# Minibinder mutations against a single-stranded DNA-binding protein

The target is the single-stranded DNA-binding protein of Gammaproteobacteria.

Target sequence: MHIIKGTVLGVVDKGEPDKRWAIVALQTSAKDRDGFDVTTTVKARVFGDSIKNGLHNPYRQQVGVEVFMPVTCEVNDRYHNIDYLLAGTPLRLQEVRPQPAPNPAATAQQKAAGAN

Starting binder, the first reference: SLYMQILRSVRFLAEPVKKSGEPDLPFTVHDGSRIREVTAEELIKESPPKYREKALEYFRKLLSQ

Folding the sequences together gives this model.
């Protein structure tokens, strides 16, 4: 089973009203070989039963929070890439104290506002 | 390299013939540059102590699907 570990950047709604889909974006963190932090944006697409069941919606409430995000992986042999497909709701990995929305929420708000 | 790591995980570790006495590695964790095979117990330890019971239930449901 595949799981992405990262901090939620936001949810972006896509498509037309009759063909909705979404992207859930996480910021991941790793160390390079010298021990310095390297951050990457990882995106999971939300289609089919996942969009129908709203599995992406709880991620809107976890912006700025580190989570586990379950995914399935589709391997594209032609383009040598991996498509992540959302497979579950988030599991929170950190305690979040009640506080105003952080800068990541403002960024997610900008992405969501693009759906106007 | 990440593509090759995931490809191996999806296509070769999809039939994990585990040697006797070795830990079961049911999860593959992606951090955007590398993947790692972990047990449910290792994943639970990454959760805050007060969320670990919730994490145990979460992973149990994922494995039962």
């Amino acid at each position: 089973m595949h799981i992405i570990k990262g901090t939620v950047l936001g949810v972006v709604d896509k498509g037309e009203p009759d063909k909705r889909w979404a992207i859930v974006a996480l910021q991941t963190s790793a160390k390079d070989r010298d021990g310095f932090d390297v951050t990457t944006t990882v995106k999971a697409r939300v289609f089919g039963d996942s969009i129908k069941n709203g599995l992406h919606n709880p991620y809107r409430q976890q912006v700025g929070v580190e989570v586990f995000m379950p995914v399935t992986c589709e391997v594209n042999d032609r383009y040598h890439n991996i498509d992540y497909l959302l497979a579950g709701t988030p599991l929170r990995l950190q305690e979040v104290r009640p506080q105003p929305a952080p800068n990541p929420a403002a960024t997610a708000q900008q992405k969501a506002a693009g759906a106007n | 390299s990440l593509y090759m790591q995931i490809l191996r995980s999806v296509r070769f570790l999809a039939e994990p013939v585990k040697k006797s006495g070795e830990p079961d590695l049911p999860f593959t964790v992606h951090d955007g540059s590398r993947i790692r095979e972990v047990t449910a117990e290792e994943l639970i330890k990454e959760s805050p102590p007060k969320y670990r019971e919730k994490a145990l239930e979460y992973f149990r449901k994922l494995l039962s699907q």

All structures and outcomes here come from computed predictions, not from measurements.

## Trial 1: isoleucine in place of Thr28, leucine in place of Tyr58

The binder's Thr28 pairs its strand backbone with target Met1 and Ile3. Tyr58, in helix 3, rests on target Pro70, Pro90 and Leu91 and hydrogen-bonds to the Thr89 backbone.

Predicted binding is weaker, and no reliable pose emerges. Leucine cannot supply tyrosine's hydrogen bond, but either mutation could be responsible.

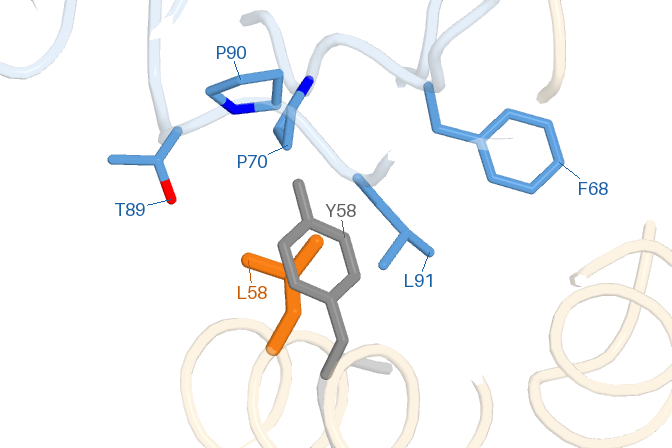
Leucine (new, orange) in place of Tyr58 (old, gray), with target Pro70, Thr89 and Leu91 (blue). The close-ups each come from a single predicted structure, whose polar contacts are dashed; the text follows the consensus of the predictions, so the two can differ.

## Trial 2: phenylalanine in place of Val10, tyrosine in place of Glu46

Val10, in binder helix 1, grazes target His2, Cys73 and Val75. Glu46, in helix 2, forms a salt bridge with target Lys5 and lies against Phe68.

The pair makes predicted binding much weaker, with the binder's placement uncertain. Loss of the charge pair or crowding by the rings may contribute.

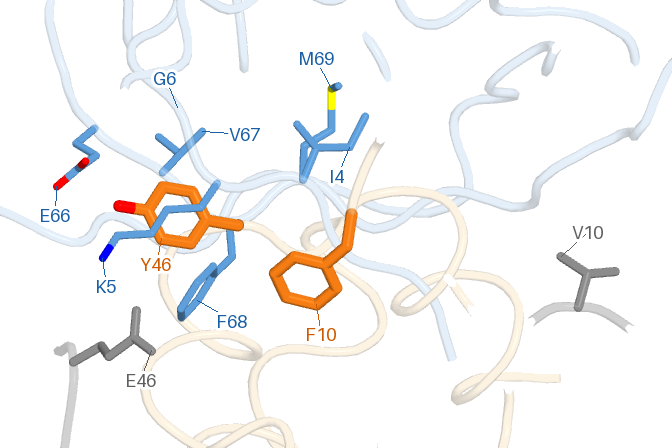
Tyrosine in place of Glu46 and phenylalanine in place of Val10, overlaid on the earlier pose, with target Lys5 and Phe68.

## Trial 3: aspartate in place of Ser33, glutamine in place of Glu46, valine in place of Ser47

In the binder's loops, Ser33 brushes target Ala30, and Ser47 brushes target Leu91 and Leu93. Glu46 pairs with target Lys5.

Predicted binding is stronger, and this design becomes the reference. Gln46 hydrogen-bonds to target Lys5 and makes a backbone bond with Gln94, while Val47 settles against target Leu91. Binder Asp31 takes over the salt bridge, so the design plausibly gains nonpolar contact without leaving the lysine's charge unpaired.

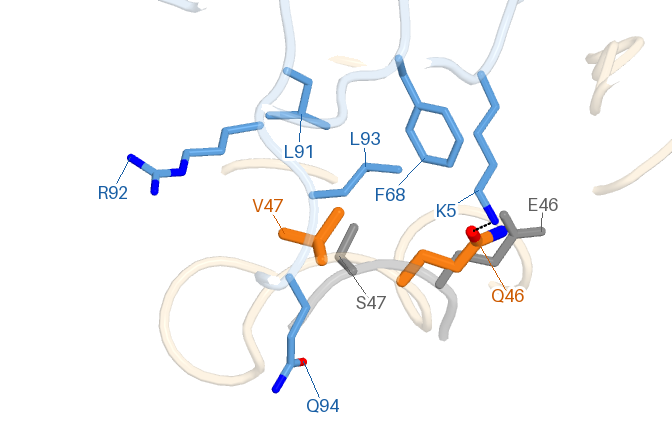
Glutamine in place of Glu46 and valine in place of Ser47, with target Lys5, Leu91 and Gln94.

## Trial 4: threonine in place of Leu13, tyrosine in place of Phe59, isoleucine in place of Leu62

Binder Leu13 has no lasting target contact. In helix 3, Phe59 sits against target Ile3, Phe68 and Leu91, and Leu62 against target Pro70.

The result is much weaker predicted binding, without a dependable pose. A hydroxyl may suit that nonpolar patch poorly, although no mutation is tested alone.

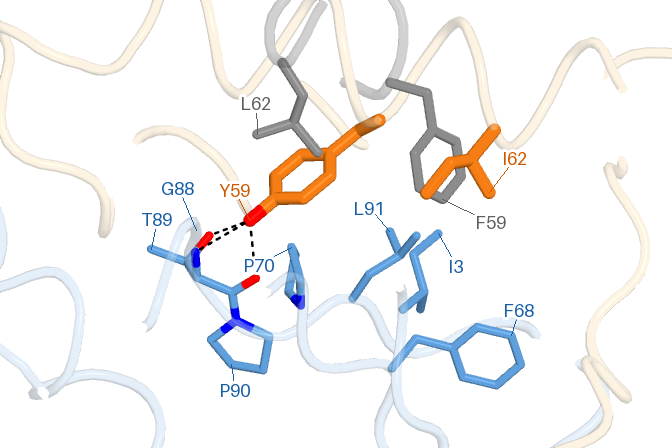
Tyrosine in place of Phe59 and isoleucine in place of Leu62, with target Ile3, Phe68 and Pro70.

## Trial 5: methionine in place of Leu25, isoleucine in place of His30

Binder loop residue Leu25 makes no steady contact. His30, in strand 1, lies against target His2 and Ile4, hydrogen-bonds to the former, and pairs its backbone with target Ile3 and Lys5.

Both mutations carry forward, as predicted binding is stronger. Ile30 keeps the backbone pairing and adds packing against target Tyr84, while Met25 remains unengaged. Isoleucine's branched, nonpolar side chain probably suits both the strand and this surface.

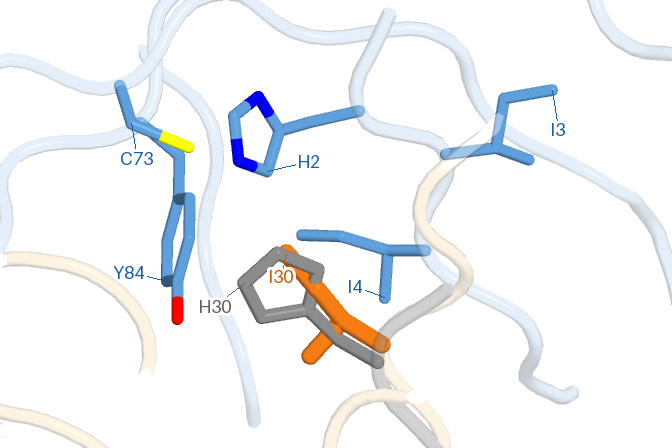
Isoleucine in place of His30, with target His2, Ile4 and Tyr84.

## Trial 6: tyrosine in place of Ile30, histidine in place of Tyr58

Binder Ile30 covers target His2, Ile4 and Tyr84, while Tyr58 meets target Pro70, Thr89 and Leu91.

Predicted binding is much weaker, and the pose is unresolved. Tyrosine may be too bulky beside the paired strands, or histidine too short to keep the hydrogen bond to target Thr89.

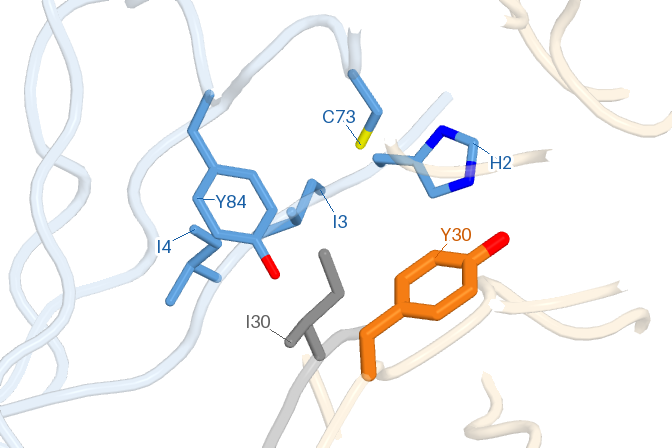
Tyrosine in place of Ile30, overlaid on the earlier pose, with target His2, Ile4 and Tyr84.

## Trial 7: phenylalanine in place of Leu2, glutamate in place of Pro16

In binder helix 1, Leu2 only skims target Tyr84, and Pro16 has no stable contact.

Predicted binding is stronger, giving a new reference with a shifted pose. Phe2 lies along target Arg92 through Glu95, and Glu16 meets target Met1. Binder Gln5 and Ser9 gain contacts with target Arg92 and Leu91, respectively, while binder Tyr3 leaves target Val75, His80 and Asn81. The broad ring may anchor this arrangement, and removing proline may steady the helix.

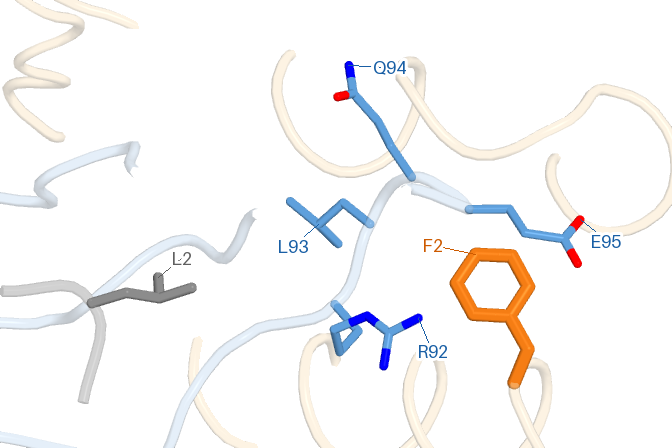
Phenylalanine in place of Leu2, with the old binder overlaid on the new pose beside target Arg92 through Glu95.

## Trial 8: glutamine in place of Phe2, lysine in place of Ile6, serine in place of Asp31

Binder Phe2 spans target Arg92 through Glu95, Ile6 grazes target Arg92, and Asp31 forms the salt bridge to target Lys5.

Together the mutations give weaker predicted binding. Gln2 scarcely reaches target Glu95, and Ser31 touches the lysine without pairing its charge. These losses apparently outweigh new contacts from Lys6 to target Leu93 and Gln94.

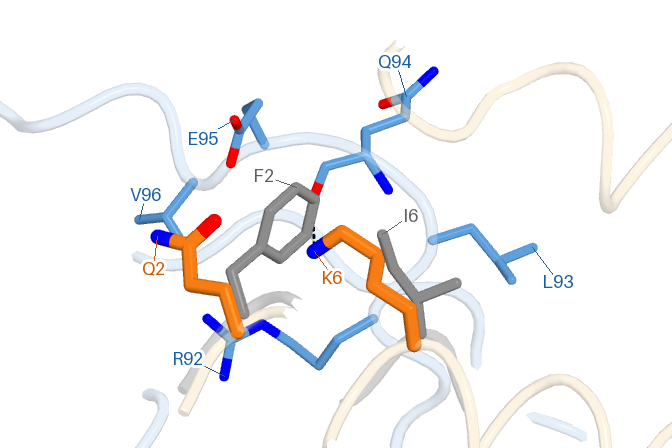
Glutamine in place of Phe2 and lysine in place of Ile6, with target Arg92 through Val96.

## Trial 9: lysine in place of Pro26, leucine in place of Ile44

Binder Pro26, in a loop, lightly touches target Met1. Ile44, in helix 2, has no regular partner on the target.

Predicted binding is about the same, and the reference stays. Lys26 makes no lasting contact and Leu44 only brushes target Leu93, consistent with peripheral roles.

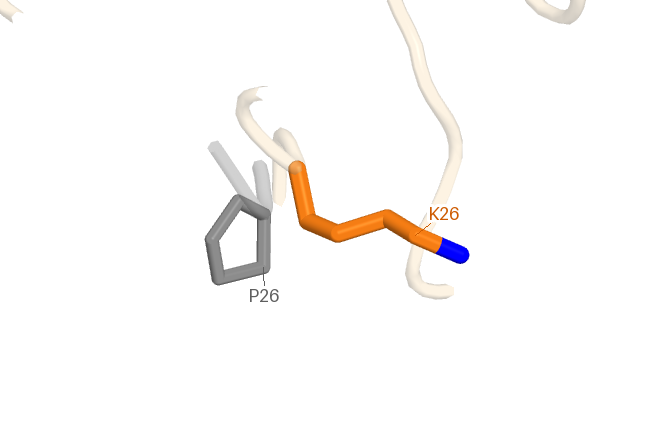
Lysine in place of Pro26, with no target residue near enough to draw.

## Trial 10: tyrosine in place of Glu16, valine in place of Leu43

Binder Glu16 rests on target Met1, and Leu43, in helix 2, on target Leu93.

Here predicted binding is much weaker. Tyr16 keeps its contact, but the shorter Val43 hardly reaches the target leucine. Binder Val29 also loses target Phe68, and Gln46 its hydrogen bond to target Gln94. Looser packing is a plausible cause, though the tyrosine may share responsibility.

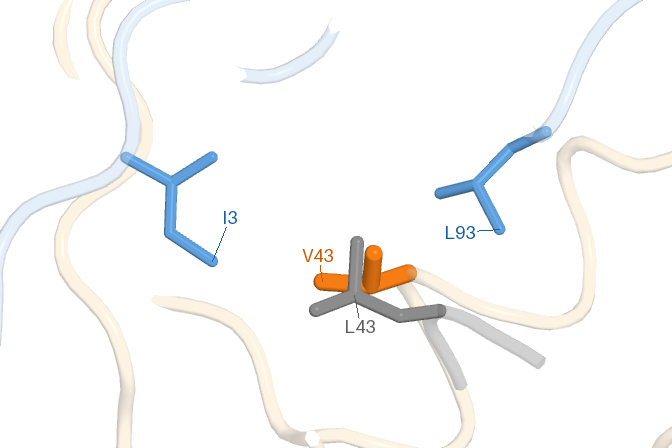
Valine in place of Leu43, with target Ile3 and Leu93.

## Trial 11: lysine in place of Glu22, proline in place of Glu37

Neither Glu22, in a binder loop, nor Glu37, in strand 2, steadily touches the target.

Predicted binding is essentially unchanged, so neither mutation is kept. Both new residues remain off the interface, which probably explains the tolerance, although binder Val29 loses contact with target Phe68.

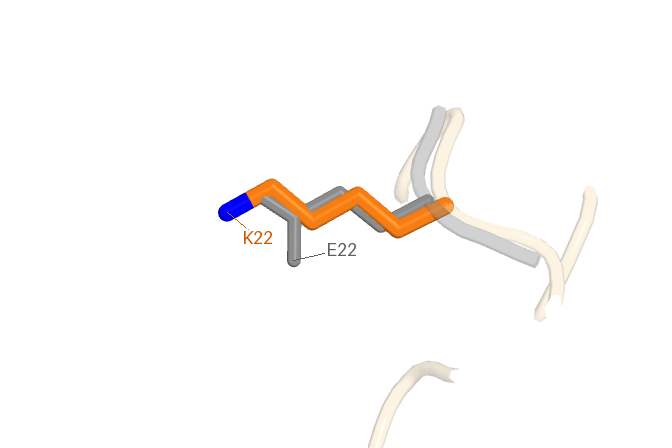
Lysine in place of Glu22, with no target residue within drawing range.

## Trial 12: glutamate in place of Leu13, tyrosine in place of Glu16, glutamate in place of Thr28

Binder Leu13 skims target Ile3 and Leu91, Glu16 meets target Met1, and Thr28 lies against target His2 within the strand pairing.

Much weaker predicted binding follows, and the pose shifts. Glu28 preserves the pairing and Glu13 hydrogen-bonds to target Met1 and His2, but Tyr16 is disengaged and Phe2 loses target Arg92, Gln94 and Glu95. A charge at position 13, beside nonpolar residues, may disfavor the reference pose.

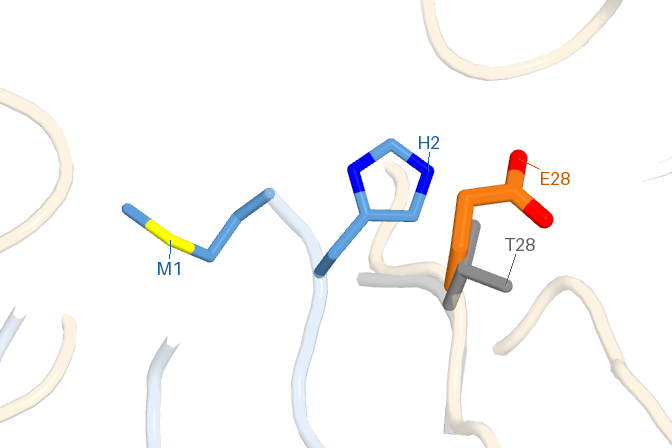
Glutamate in place of Thr28, with target Met1 and His2.

## Trial 13: leucine in place of Phe2, tryptophan in place of Phe27, phenylalanine in place of Leu43

Binder Phe2 covers target Arg92 through Glu95. Phe27, in strand 1, touches target Met1 and Ile3, and Leu43 touches target Leu93.

Predicted binding is weaker, even though Trp27 retains its partners and Phe43 adds target Ile3 and Phe68. Leu2 reaches only target Gln94 and Glu95, suggesting that added bulk elsewhere does not replace the lost ring.

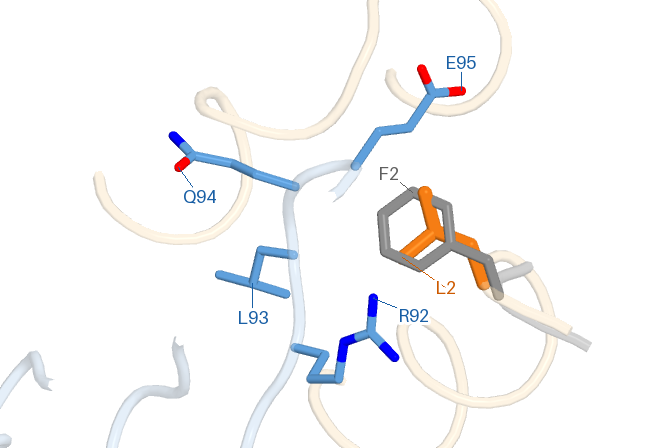
Leucine in place of Phe2, with target Arg92 through Glu95.

## Trial 14: alanine in place of Ser9, glutamate in place of Tyr58

Binder Ser9 contacts target Leu91 and hydrogen-bonds to the Arg92 backbone. In the current pose, binder Tyr58 has no steady contact.

Predicted binding holds about level, leaving the reference in place. Ala9 still meets target Leu91, while the hydrogen bonds from binder positions 5 and 9 to target Arg92 disappear. They therefore seem dispensable.

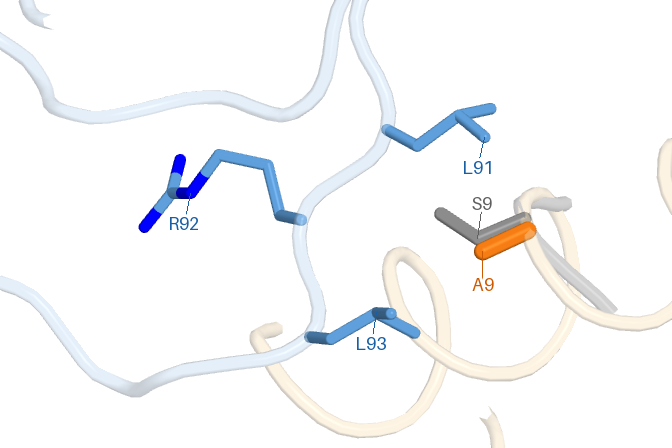
Alanine in place of Ser9, with target Leu91 and Arg92.

## Trial 15: tryptophan in place of Phe2, asparagine in place of Gly32

Binder Phe2 lies along target Arg92 through Glu95, and loop residue Gly32 brushes target Thr28 and Ser29.

This variant's predicted binding is weaker. Asn32 gains a hydrogen bond to the target Ser29 backbone, but Trp2 loses target Arg92 and Leu93. The larger ring may fit less well, or the loop may need glycine's flexibility.

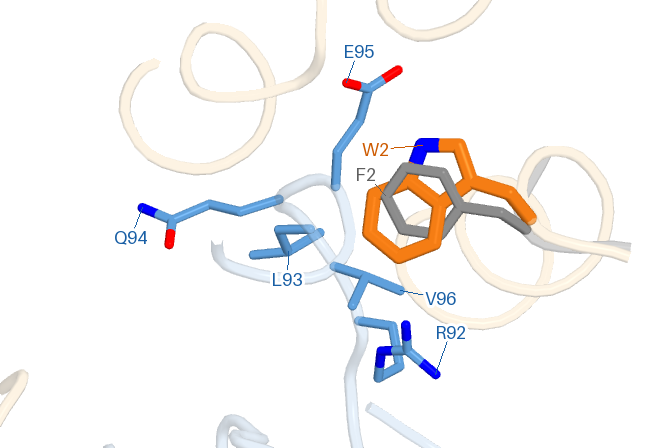
Tryptophan in place of Phe2, with target Arg92 through Val96.

## Trial 16: alanine in place of both Arg8 and Ser9

In binder helix 1, Arg8 has no persistent target contact, while Ser9 engages target Leu91 and Arg92.

Little changes in predicted binding, and the reference stands. Ala8 stays off the target and Ala9 keeps target Leu91, again suggesting that the serine hydroxyl adds little.

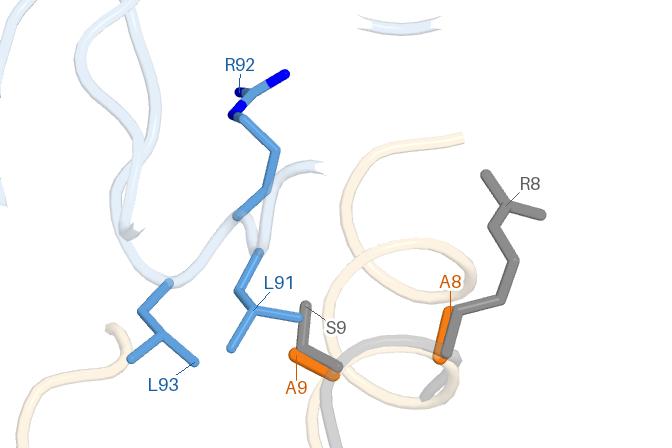
Alanine in place of Arg8 and Ser9, with target Leu91 through Leu93.

## Trial 17: glycine in place of Ser9, leucine in place of Phe27, glutamate in place of Asp31

Binder Ser9 rests on target Leu91, Phe27 on target Met1 and Ile3, and Asp31 pairs with target Lys5.

Predicted binding is much weaker. Gly9 nearly loses contact, Leu27 keeps its partners, and Glu31 touches the lysine without a salt bridge. A more flexible helix, a smaller nonpolar side chain and the lost charge pair could all contribute.

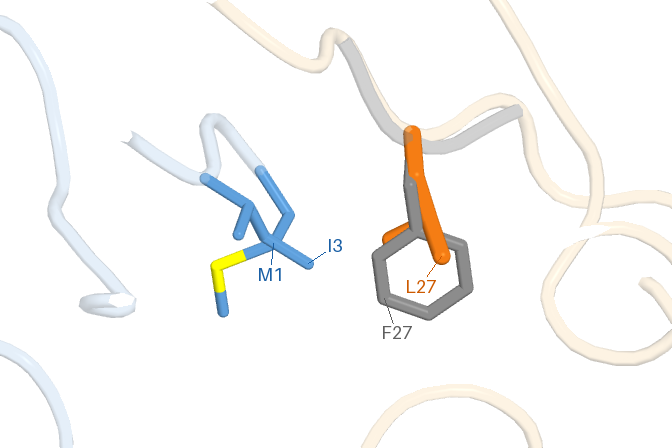
Leucine in place of Phe27, with target Met1 and Ile3.

## The retained mutations

The best design comes from trial 7 and carries Phe2, Glu16, Met25, Ile30, Asp33, Gln46 and Val47. Its modelled interface is confident, and its predicted binding is much stronger than the starting binder's.

Final sequence: SFYMQILRSVRFLAEEVKKSGEPDMPFTVIDGDRIREVTAEELIKQVPPKYREKALEYFRKLLSQ

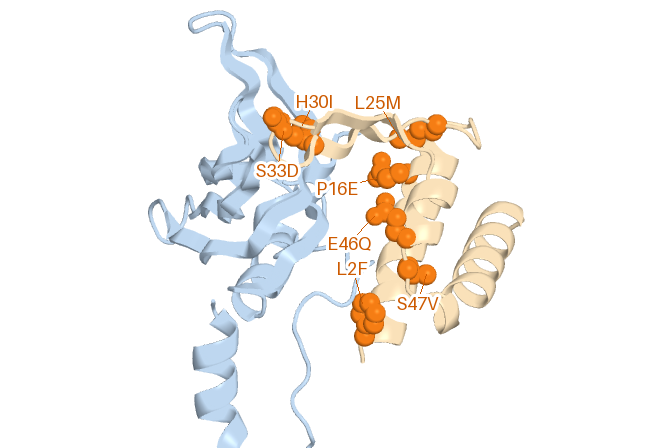
The final complex, with the target pale blue, the binder pale orange and the mutated side chains as orange spheres.

The predictions favor a binder strand whose backbone, at positions 28 and 30, pairs with target Met1, Ile3 and Lys5. Along it, they favor phenylalanine at 27, isoleucine at 30 against target Ile4 and Tyr84, and aspartate at 31 opposite target Lys5. The target stretch from Leu91 to Glu95 is best served by binder Phe2, serine or alanine at 9, nonpolar Leu43 and Val47, and hydrogen-bonding Gln46.

Because mutations come in groups, individual preferences remain inferences. With that limit, the predictions favor avoiding glutamine, leucine or tryptophan at binder position 2, glycine at 9, polar residues at 13, tyrosine at 16 or 30, a shorter side chain at 43, and loss of the salt bridge to target Lys5.